# A minibinder on the sheet and loops of a bacterial acetyltransferase

The surface covered by the binder ran from a short helix, across a β-sheet, to the neighboring loops of bacterial [ribosomal protein bS18]-alanine N-acetyltransferase. It mixed aromatic and aliphatic side chains with charged ones. All structures and binding effects described here came from calculation, not from experiment.

Target sequence: MEGVKIRDMSHDDLPAVLKIADQSFTTPWSLSSFEYELGSRDAVLKVAELNGTLIGYVCIRAFLDITHVMDLALIKEHRQLGVGGMLFLEALQEIKEARPDTEHITLEVRESNTAARKLYEKFGFREKGRRKEYYSSPNEDGIIMGLDLNKVVPE

Starting binder, 68 residues: NNEEPRKDVQRKMAGPIQFAIERYKNDPAKMKELIRALTQSLEFTPDELARDYGFDKELVLETIREYQ

In silico complex, binder last:
Amino acid sequence: MEGVKIRDMSHDDLPAVLKIADQSFTTPWSLSSFEYELGSRDAVLKVAELNGTLIGYVCIRAFLDITHVMDLALIKEHRQLGVGGMLFLEALQEIKEARPDTEHITLEVRESNTAARKLYEKFGFREKGRRKEYYSSPNEDGIIMGLDLNKVVPE
Amino acid sequence: NNEEPRKDVQRKMAGPIQFAIERYKNDPAKMKELIRALTQSLEFTPDELARDYGFDKELVLETIREYQ
Repeated sequence: MEGVKIRDMSHDDLPAVLKIADQSFTTPWSLSSFEYELGSRDAVLKVAELNGTLIGYVCIRAFLDITHVMDLALIKEHRQLGVGGMLFLEALQEIKEARPDTEHITLEVRESNTAARKLYEKFGFREKGRRKEYYSSPNEDGIIMGLDLNKVVPE
Repeated sequence: NNEEPRKDVQRKMAGPIQFAIERYKNDPAKMKELIRALTQSLEFTPDELARDYGFDKELVLETIREYQ
């Protein structure tokens, strides 16, 4: 994890972000969708950079007292749990500072993505529900996970 | 033209939206807060909210007038 820098995503990052998304998801967002979120006051988009090369990104969005993780992805060579955690925590910190009324964090993950589900459980996320065949290529259920910030002891 | 990106974001937010609807369904003030967030942050139209989530369209229009 040494040498990894987390910083705000910019429009110039999008070609590299799109490559990471294509590698990570069978139905990735388009350029225009990332541009839409970059222009939103309610979204936080960050990139992870190693030696000038983008290795991951995260997109989260605040909505009332809920913050939802829209995307989190790393290139195959750096799918280490630590970088994903750095991205998530940096984006979450920025949202919590801007929107201190956030009470819930939510995300969705493929049922089969056991590594991600275990990582989120270590952060205190619990399964809240299931969306049947939410994911495609292949068809697969999505697990809805939630973290209730009111039950997390500050410091 | 933001039609497709807007819909992509709205699709990813369906879970949080349903979560908020369930929590607020018996709280009119919170339902107005939800409608404001849906129309402003996520750019839903009144027709879309009525069609896709069953909102009372007149309540949606009233809420929009109050926050514009």

The binder's first helix lay across the target from Tyr36 past Met70 and His68 to Ile66, while its second helix covered the target's Phe63 and Leu64. Each mutant was compared with the reference, the best design up to that point, and its substitutions were kept only if it became the new reference.

## The first helix and the sheet

K12P replaced a binder lysine that lay against the target's Trp29 and Met70, hydrogen-bonded to His68 and the Met70 backbone, and formed a salt bridge with Asp71. Computed binding fell sharply. Proline lost the bonds to Met70 and Asp71, the binder shifted, and its Pro5 and Val9 left the target's Tyr36. Lacking an amide hydrogen, proline probably distorted the helix.

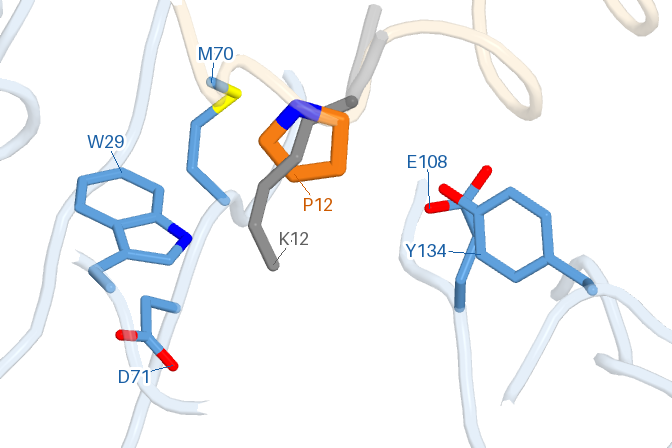
K12P is shown near the target's Trp29, Met70 and Asp71, with the old side chain gray, the new one orange and target residues blue. Only one of the repeated predictions is pictured each time, with dashes for its possible hydrogen bonds; the text follows the consensus of the predictions, so the two can differ.

V9F and G15Q were made together. Binder Val9 had contacted the target's Tyr36, Glu37 and Arg61, while Gly15 grazed Glu108 and Arg131. The calculation disfavored the pair. Both larger residues found additional partners, but binder Lys12 lost its bonds to His68, Met70 and Asp71, suggesting that added bulk displaced the helix.

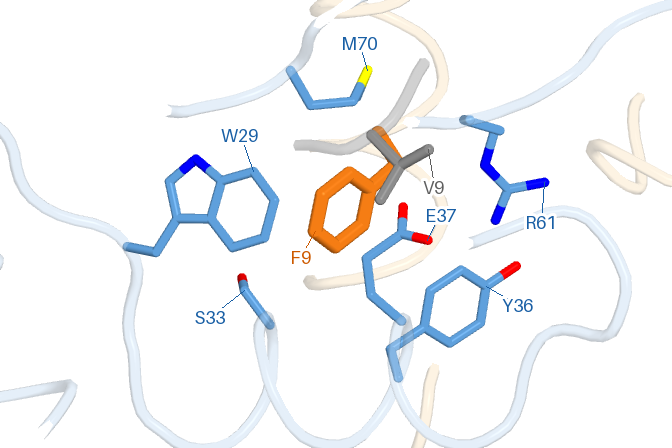
V9F is shown with the target's Trp29, Tyr36, Glu37 and Arg61.

The next mutant combined R6L, M13F and L38F. Binder Arg6 had brushed the target's Tyr36, Met13 lay among Arg61, Phe63, His68 and Met70, and Leu38 rested on Phe63. Predicted affinity was lower. Leu6 reached Tyr36 and Phe38 kept Phe63, but Phe13 lost His68. A rigid ring may have fitted there less well than methionine, although no substitution was tested alone.

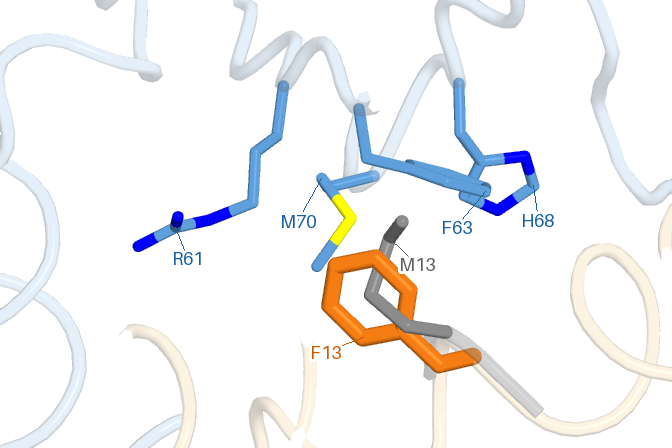
M13F is shown among the target's Arg61, Phe63, His68 and Met70.

P5N, P16N and E33V altered binder Pro5, against the target's Ser32, Ser33 and Tyr36; Pro16, against His68; and Glu33, at the edge of Leu64. The result was a predicted loss. Asn5 hydrogen-bonded to Ser32 and Asn16 to Thr106, while Val33 remained peripheral. The new bonds may not have repaid the cost of stripping water from the amides.

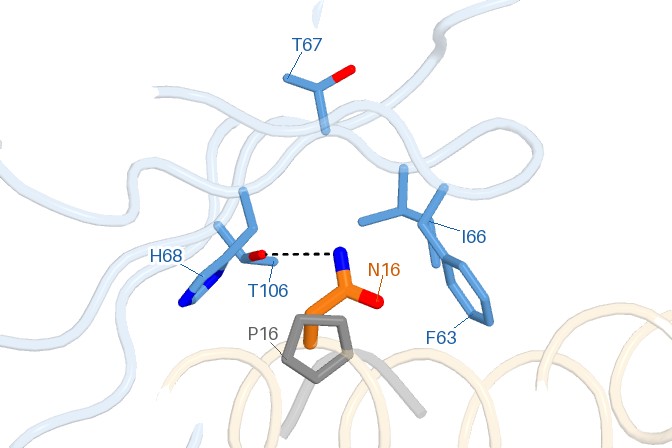
P16N is shown beside the target's Ile66, His68 and Thr106.

M13L changed only the binder methionine lying among the target's Arg61, Phe63, His68 and Met70. Computed binding was essentially unchanged, and methionine stayed. Leucine kept all those partners except Arg61, so another aliphatic side chain of similar size apparently sufficed.

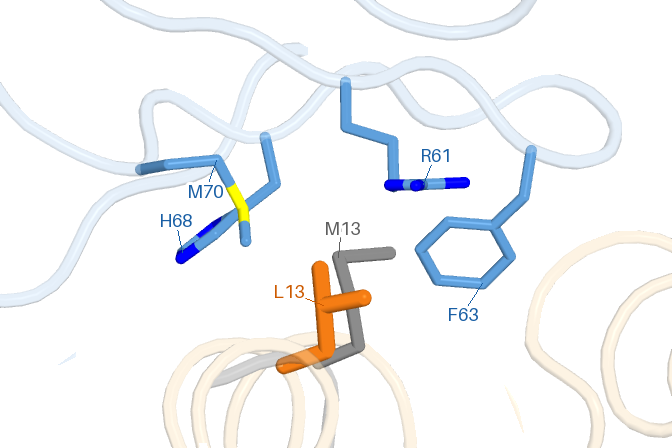
M13L is shown with the target's Arg61, Phe63, His68 and Met70.

## The flanks at Leu64 and Tyr36

A37Q enlarged a binder alanine resting on the target's Phe63 and Leu64. The calculation showed no real preference, and alanine was retained. Glutamine kept both contacts and hydrogen-bonded to the Leu64 backbone, perhaps merely replacing a bond to water.

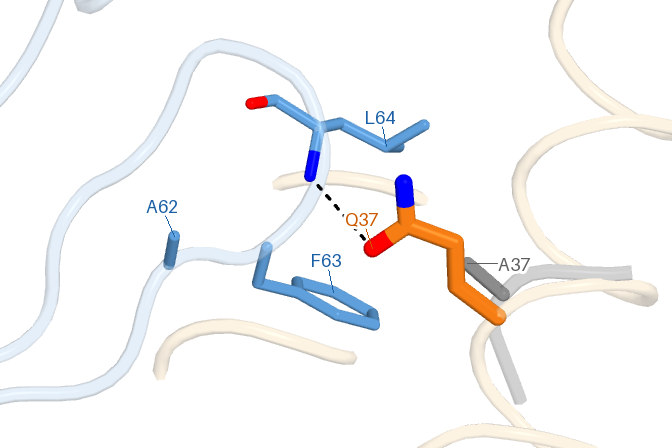
A37Q is shown next to the target's Phe63 and Leu64.

R6I and D8N replaced binder Arg6, which skimmed the target's Tyr36, and Asp8, which hydrogen-bonded to Ser33. Predicted affinity was higher, and this mutant became the reference. Ile6 settled against Tyr36, whereas Asn8 only brushed Trp29 and Ser33, and binder Lys12 lost its salt bridge to Asp71. Nonpolar cover for the tyrosine may have helped, but the two effects could not be separated.

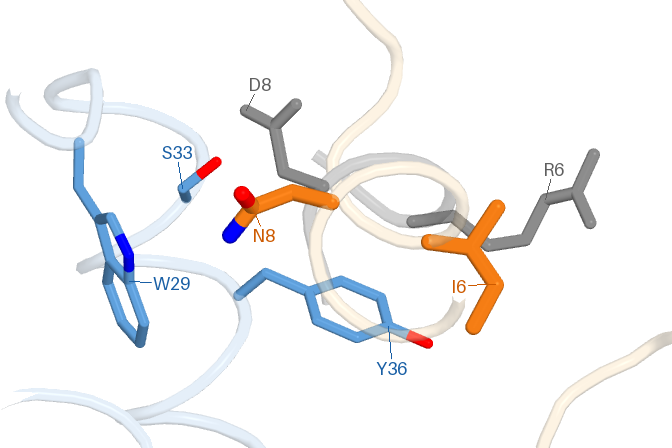
R6I and D8N are shown with the target's Trp29, Ser33 and Tyr36.

L34I changed the branching of a binder leucine that touched the target's Phe63 and Leu64. Computed binding held steady, so leucine remained. Isoleucine kept only Leu64, while binder Ile17 picked up Phe63, possibly compensating.

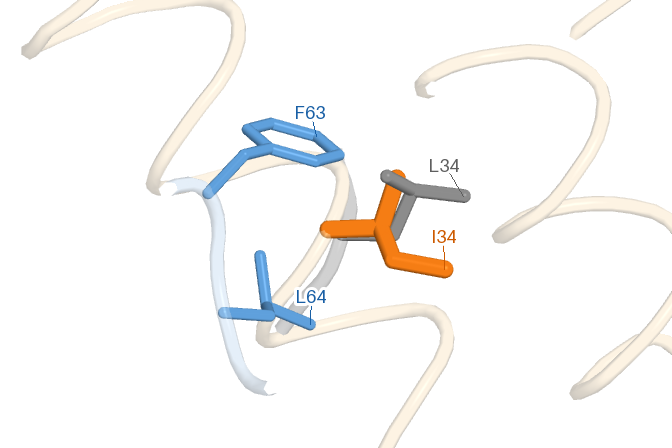
L34I is shown beside the target's Phe63 and Leu64.

K12R was paired with L34A. Binder Lys12 then lay on the target's Trp29 and Met70 and bonded to His68, Met70 and Tyr134; Leu34 covered Phe63 and Leu64. By the model, the mutant was about as likely to bind, and it was not adopted. Arginine kept every partner but Tyr134, while alanine scarcely reached its own. Bulk at position 34 seemed dispensable.

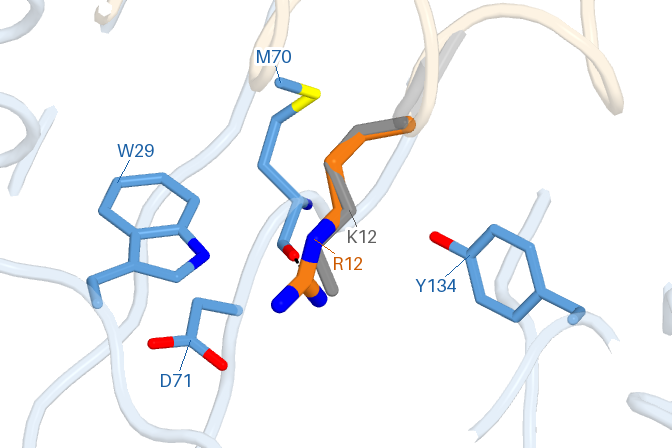
K12R is shown with the target's Trp29, Met70, Asp71 and Tyr134.

## The loops around Asp42 and Ile66

S41E replaced a binder serine that, in this reference, made only glancing contact with the target's Asp42. The calculation favored it, and it was carried forward. Glu41 sat near Asp42, a normally repulsive pairing, and binder Pro16 gained contact with Ile66. These contacts did not readily explain the gain.

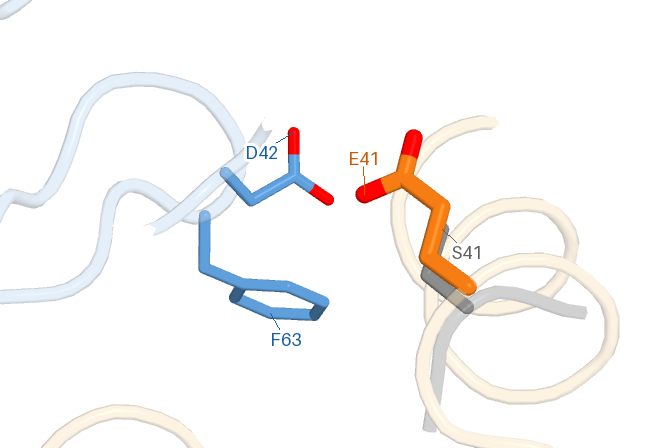
S41E is shown near the target's Asp42 and Phe63.

P16G, A20L and L61E came together. Binder Pro16 had rested on the target's Ile66 and His68, Ala20 just reached Ile66, and Leu61 had no steady target contact. Computed binding went up, making this the reference. Leu20 spanned Phe63, Leu64 and Ile66, Gly16 touched the sheet lightly, and Glu61 stayed off the interface. Binder Gln18 also gained hydrogen bonds to Arg131 and the Arg130 backbone. Filling the hydrophobic patch and removing a helical proline were both plausible causes.

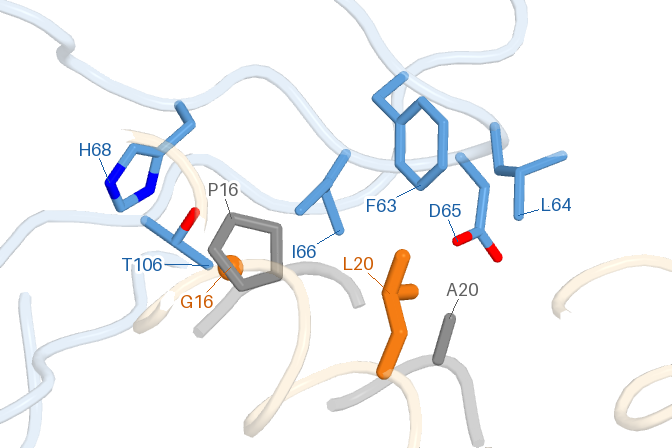
P16G and A20L are shown with the target's Phe63, Leu64, Ile66 and His68.

## The patch at Phe63

L34N and A37M altered two binder residues that each contacted the target's Phe63 and Leu64. The model made this mutant less likely to bind. Met37 kept both partners, but Asn34 kept only Leu64. Since isoleucine had also lost Phe63 without penalty, the amide's polarity or the methionine's bulk was the likelier cause.

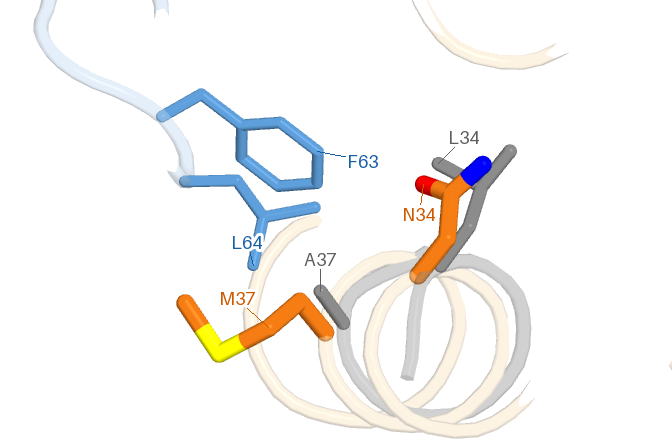
L34N and A37M are shown against the target's Phe63 and Leu64.

E3D and A37I changed binder Glu3, which grazed the target's Ser32, and Ala37, on Phe63 and Leu64. Predicted affinity dropped. Asp3 remained marginal and Ile37 kept the same partners, leaving no clear explanation. Isoleucine's β-branch may have suited the helix less well than alanine or glutamine.

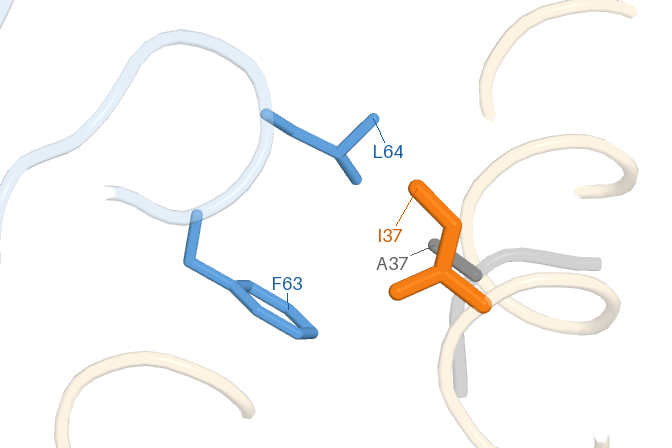
A37I is shown with the target's Phe63 and Leu64.

R11L, M13V and L20F were combined. Binder Arg11 had made a backbone hydrogen bond to the target's Tyr134, Met13 contacted Arg61, Phe63, His68 and Met70, and Leu20 covered Phe63, Leu64 and Ile66. The predicted loss was large. Leu11 lay on Tyr134 and Phe20 kept the leucine's partners, but Val13 reached only Phe63, and binder Lys12 left Trp29. Valine was probably too short, though the other substitutions could have contributed.

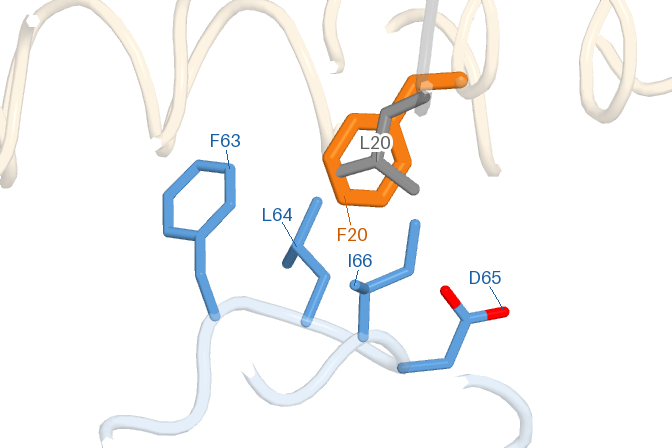
L20F is shown near the target's Phe63, Leu64 and Ile66.

## The sheet near Glu108 and Thr106

G15N and L34F replaced binder Gly15, whose backbone hydrogen-bonded to the target's Glu108, and Leu34, on Phe63 and Leu64. The calculation disfavored this mutant. Asn15 bonded to Glu108 and Arg131 and touched Ile144, and Phe34 kept both partners. However, binder Arg11 lost Tyr134 and Met13 lost Arg61. As with glutamine, a side chain at position 15 may have pushed the helix aside.

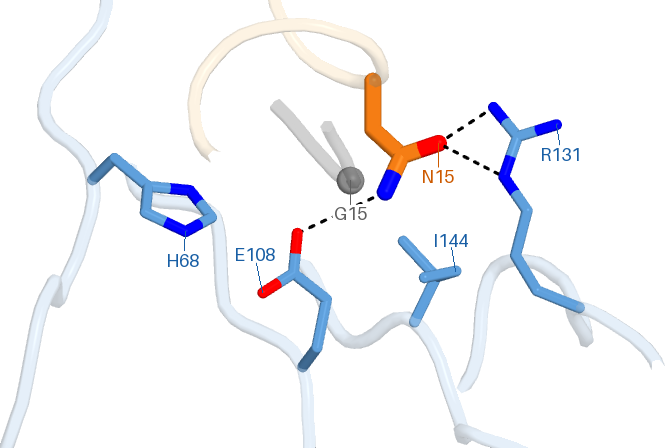
G15N is shown among the target's Glu108, Arg131 and Ile144.

G16D replaced a binder glycine in light contact with the target's Ile66, His68, Thr106 and Glu108. Computed binding went down. Aspartate hydrogen-bonded to His68 and Thr106, but binder Asn8 lost Trp29 and Ser33, and Arg11 lost Tyr134. Burying a polar group here was probably costly, consistent with the earlier Asn16 mutant.

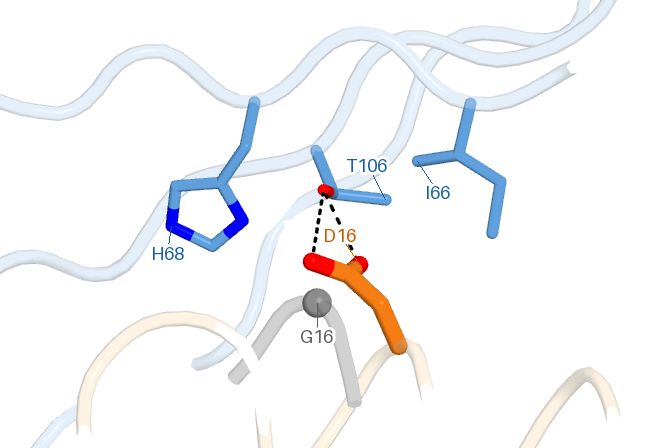
G16D is shown with the target's Ile66, His68 and Thr106.

## The whole interface

The best design carried R6I, D8N, P16G, A20L, S41E and L61E. Its predicted affinity was much higher than the starting binder's, and its interface was modelled with confidence.

Final binder: NNEEPIKNVQRKMAGGIQFLIERYKNDPAKMKELIRALTQELEFTPDELARDYGFDKELVEETIREYQ

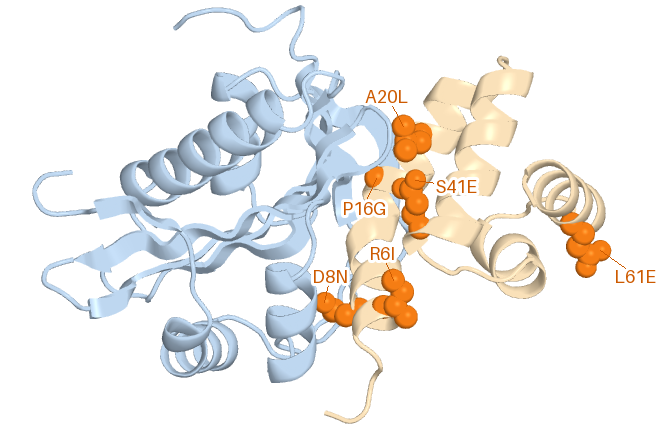
The final complex is shown with the target pale blue, the binder pale orange and the side chains that differ from the start as orange spheres.

The predictions favored a nonpolar center: methionine or leucine at binder position 13, among the target's Phe63, His68 and Met70, with Leu20 bridging Phe63, Leu64 and Ile66. Binder Leu34, Ala37, Leu38 and Leu42 completed the cover of Phe63, although position 34 tolerated isoleucine or alanine, and position 37 glutamine. Position 12 suited a long basic side chain across the target's Trp29 and Met70, and binder Pro5 and Val9 covered Tyr36.

Glycines at binder positions 15 and 16 appeared to let the helix approach the sheet. Polar contacts lined the rim, with binder Gln18 at the target's Arg131, and Arg23 and Tyr24 at Asp65. Glutamate was favored at binder position 41, for unclear reasons.

The calculations argued against proline at binder position 12 and aspartate at 16. Less certainly, because other substitutions accompanied them, they disfavored valine or phenylalanine at 13, phenylalanine at 9, amides at 15 or 16, and large hydrophobic residues at 37. Added hydrogen bonds alone were a poor guide to predicted affinity.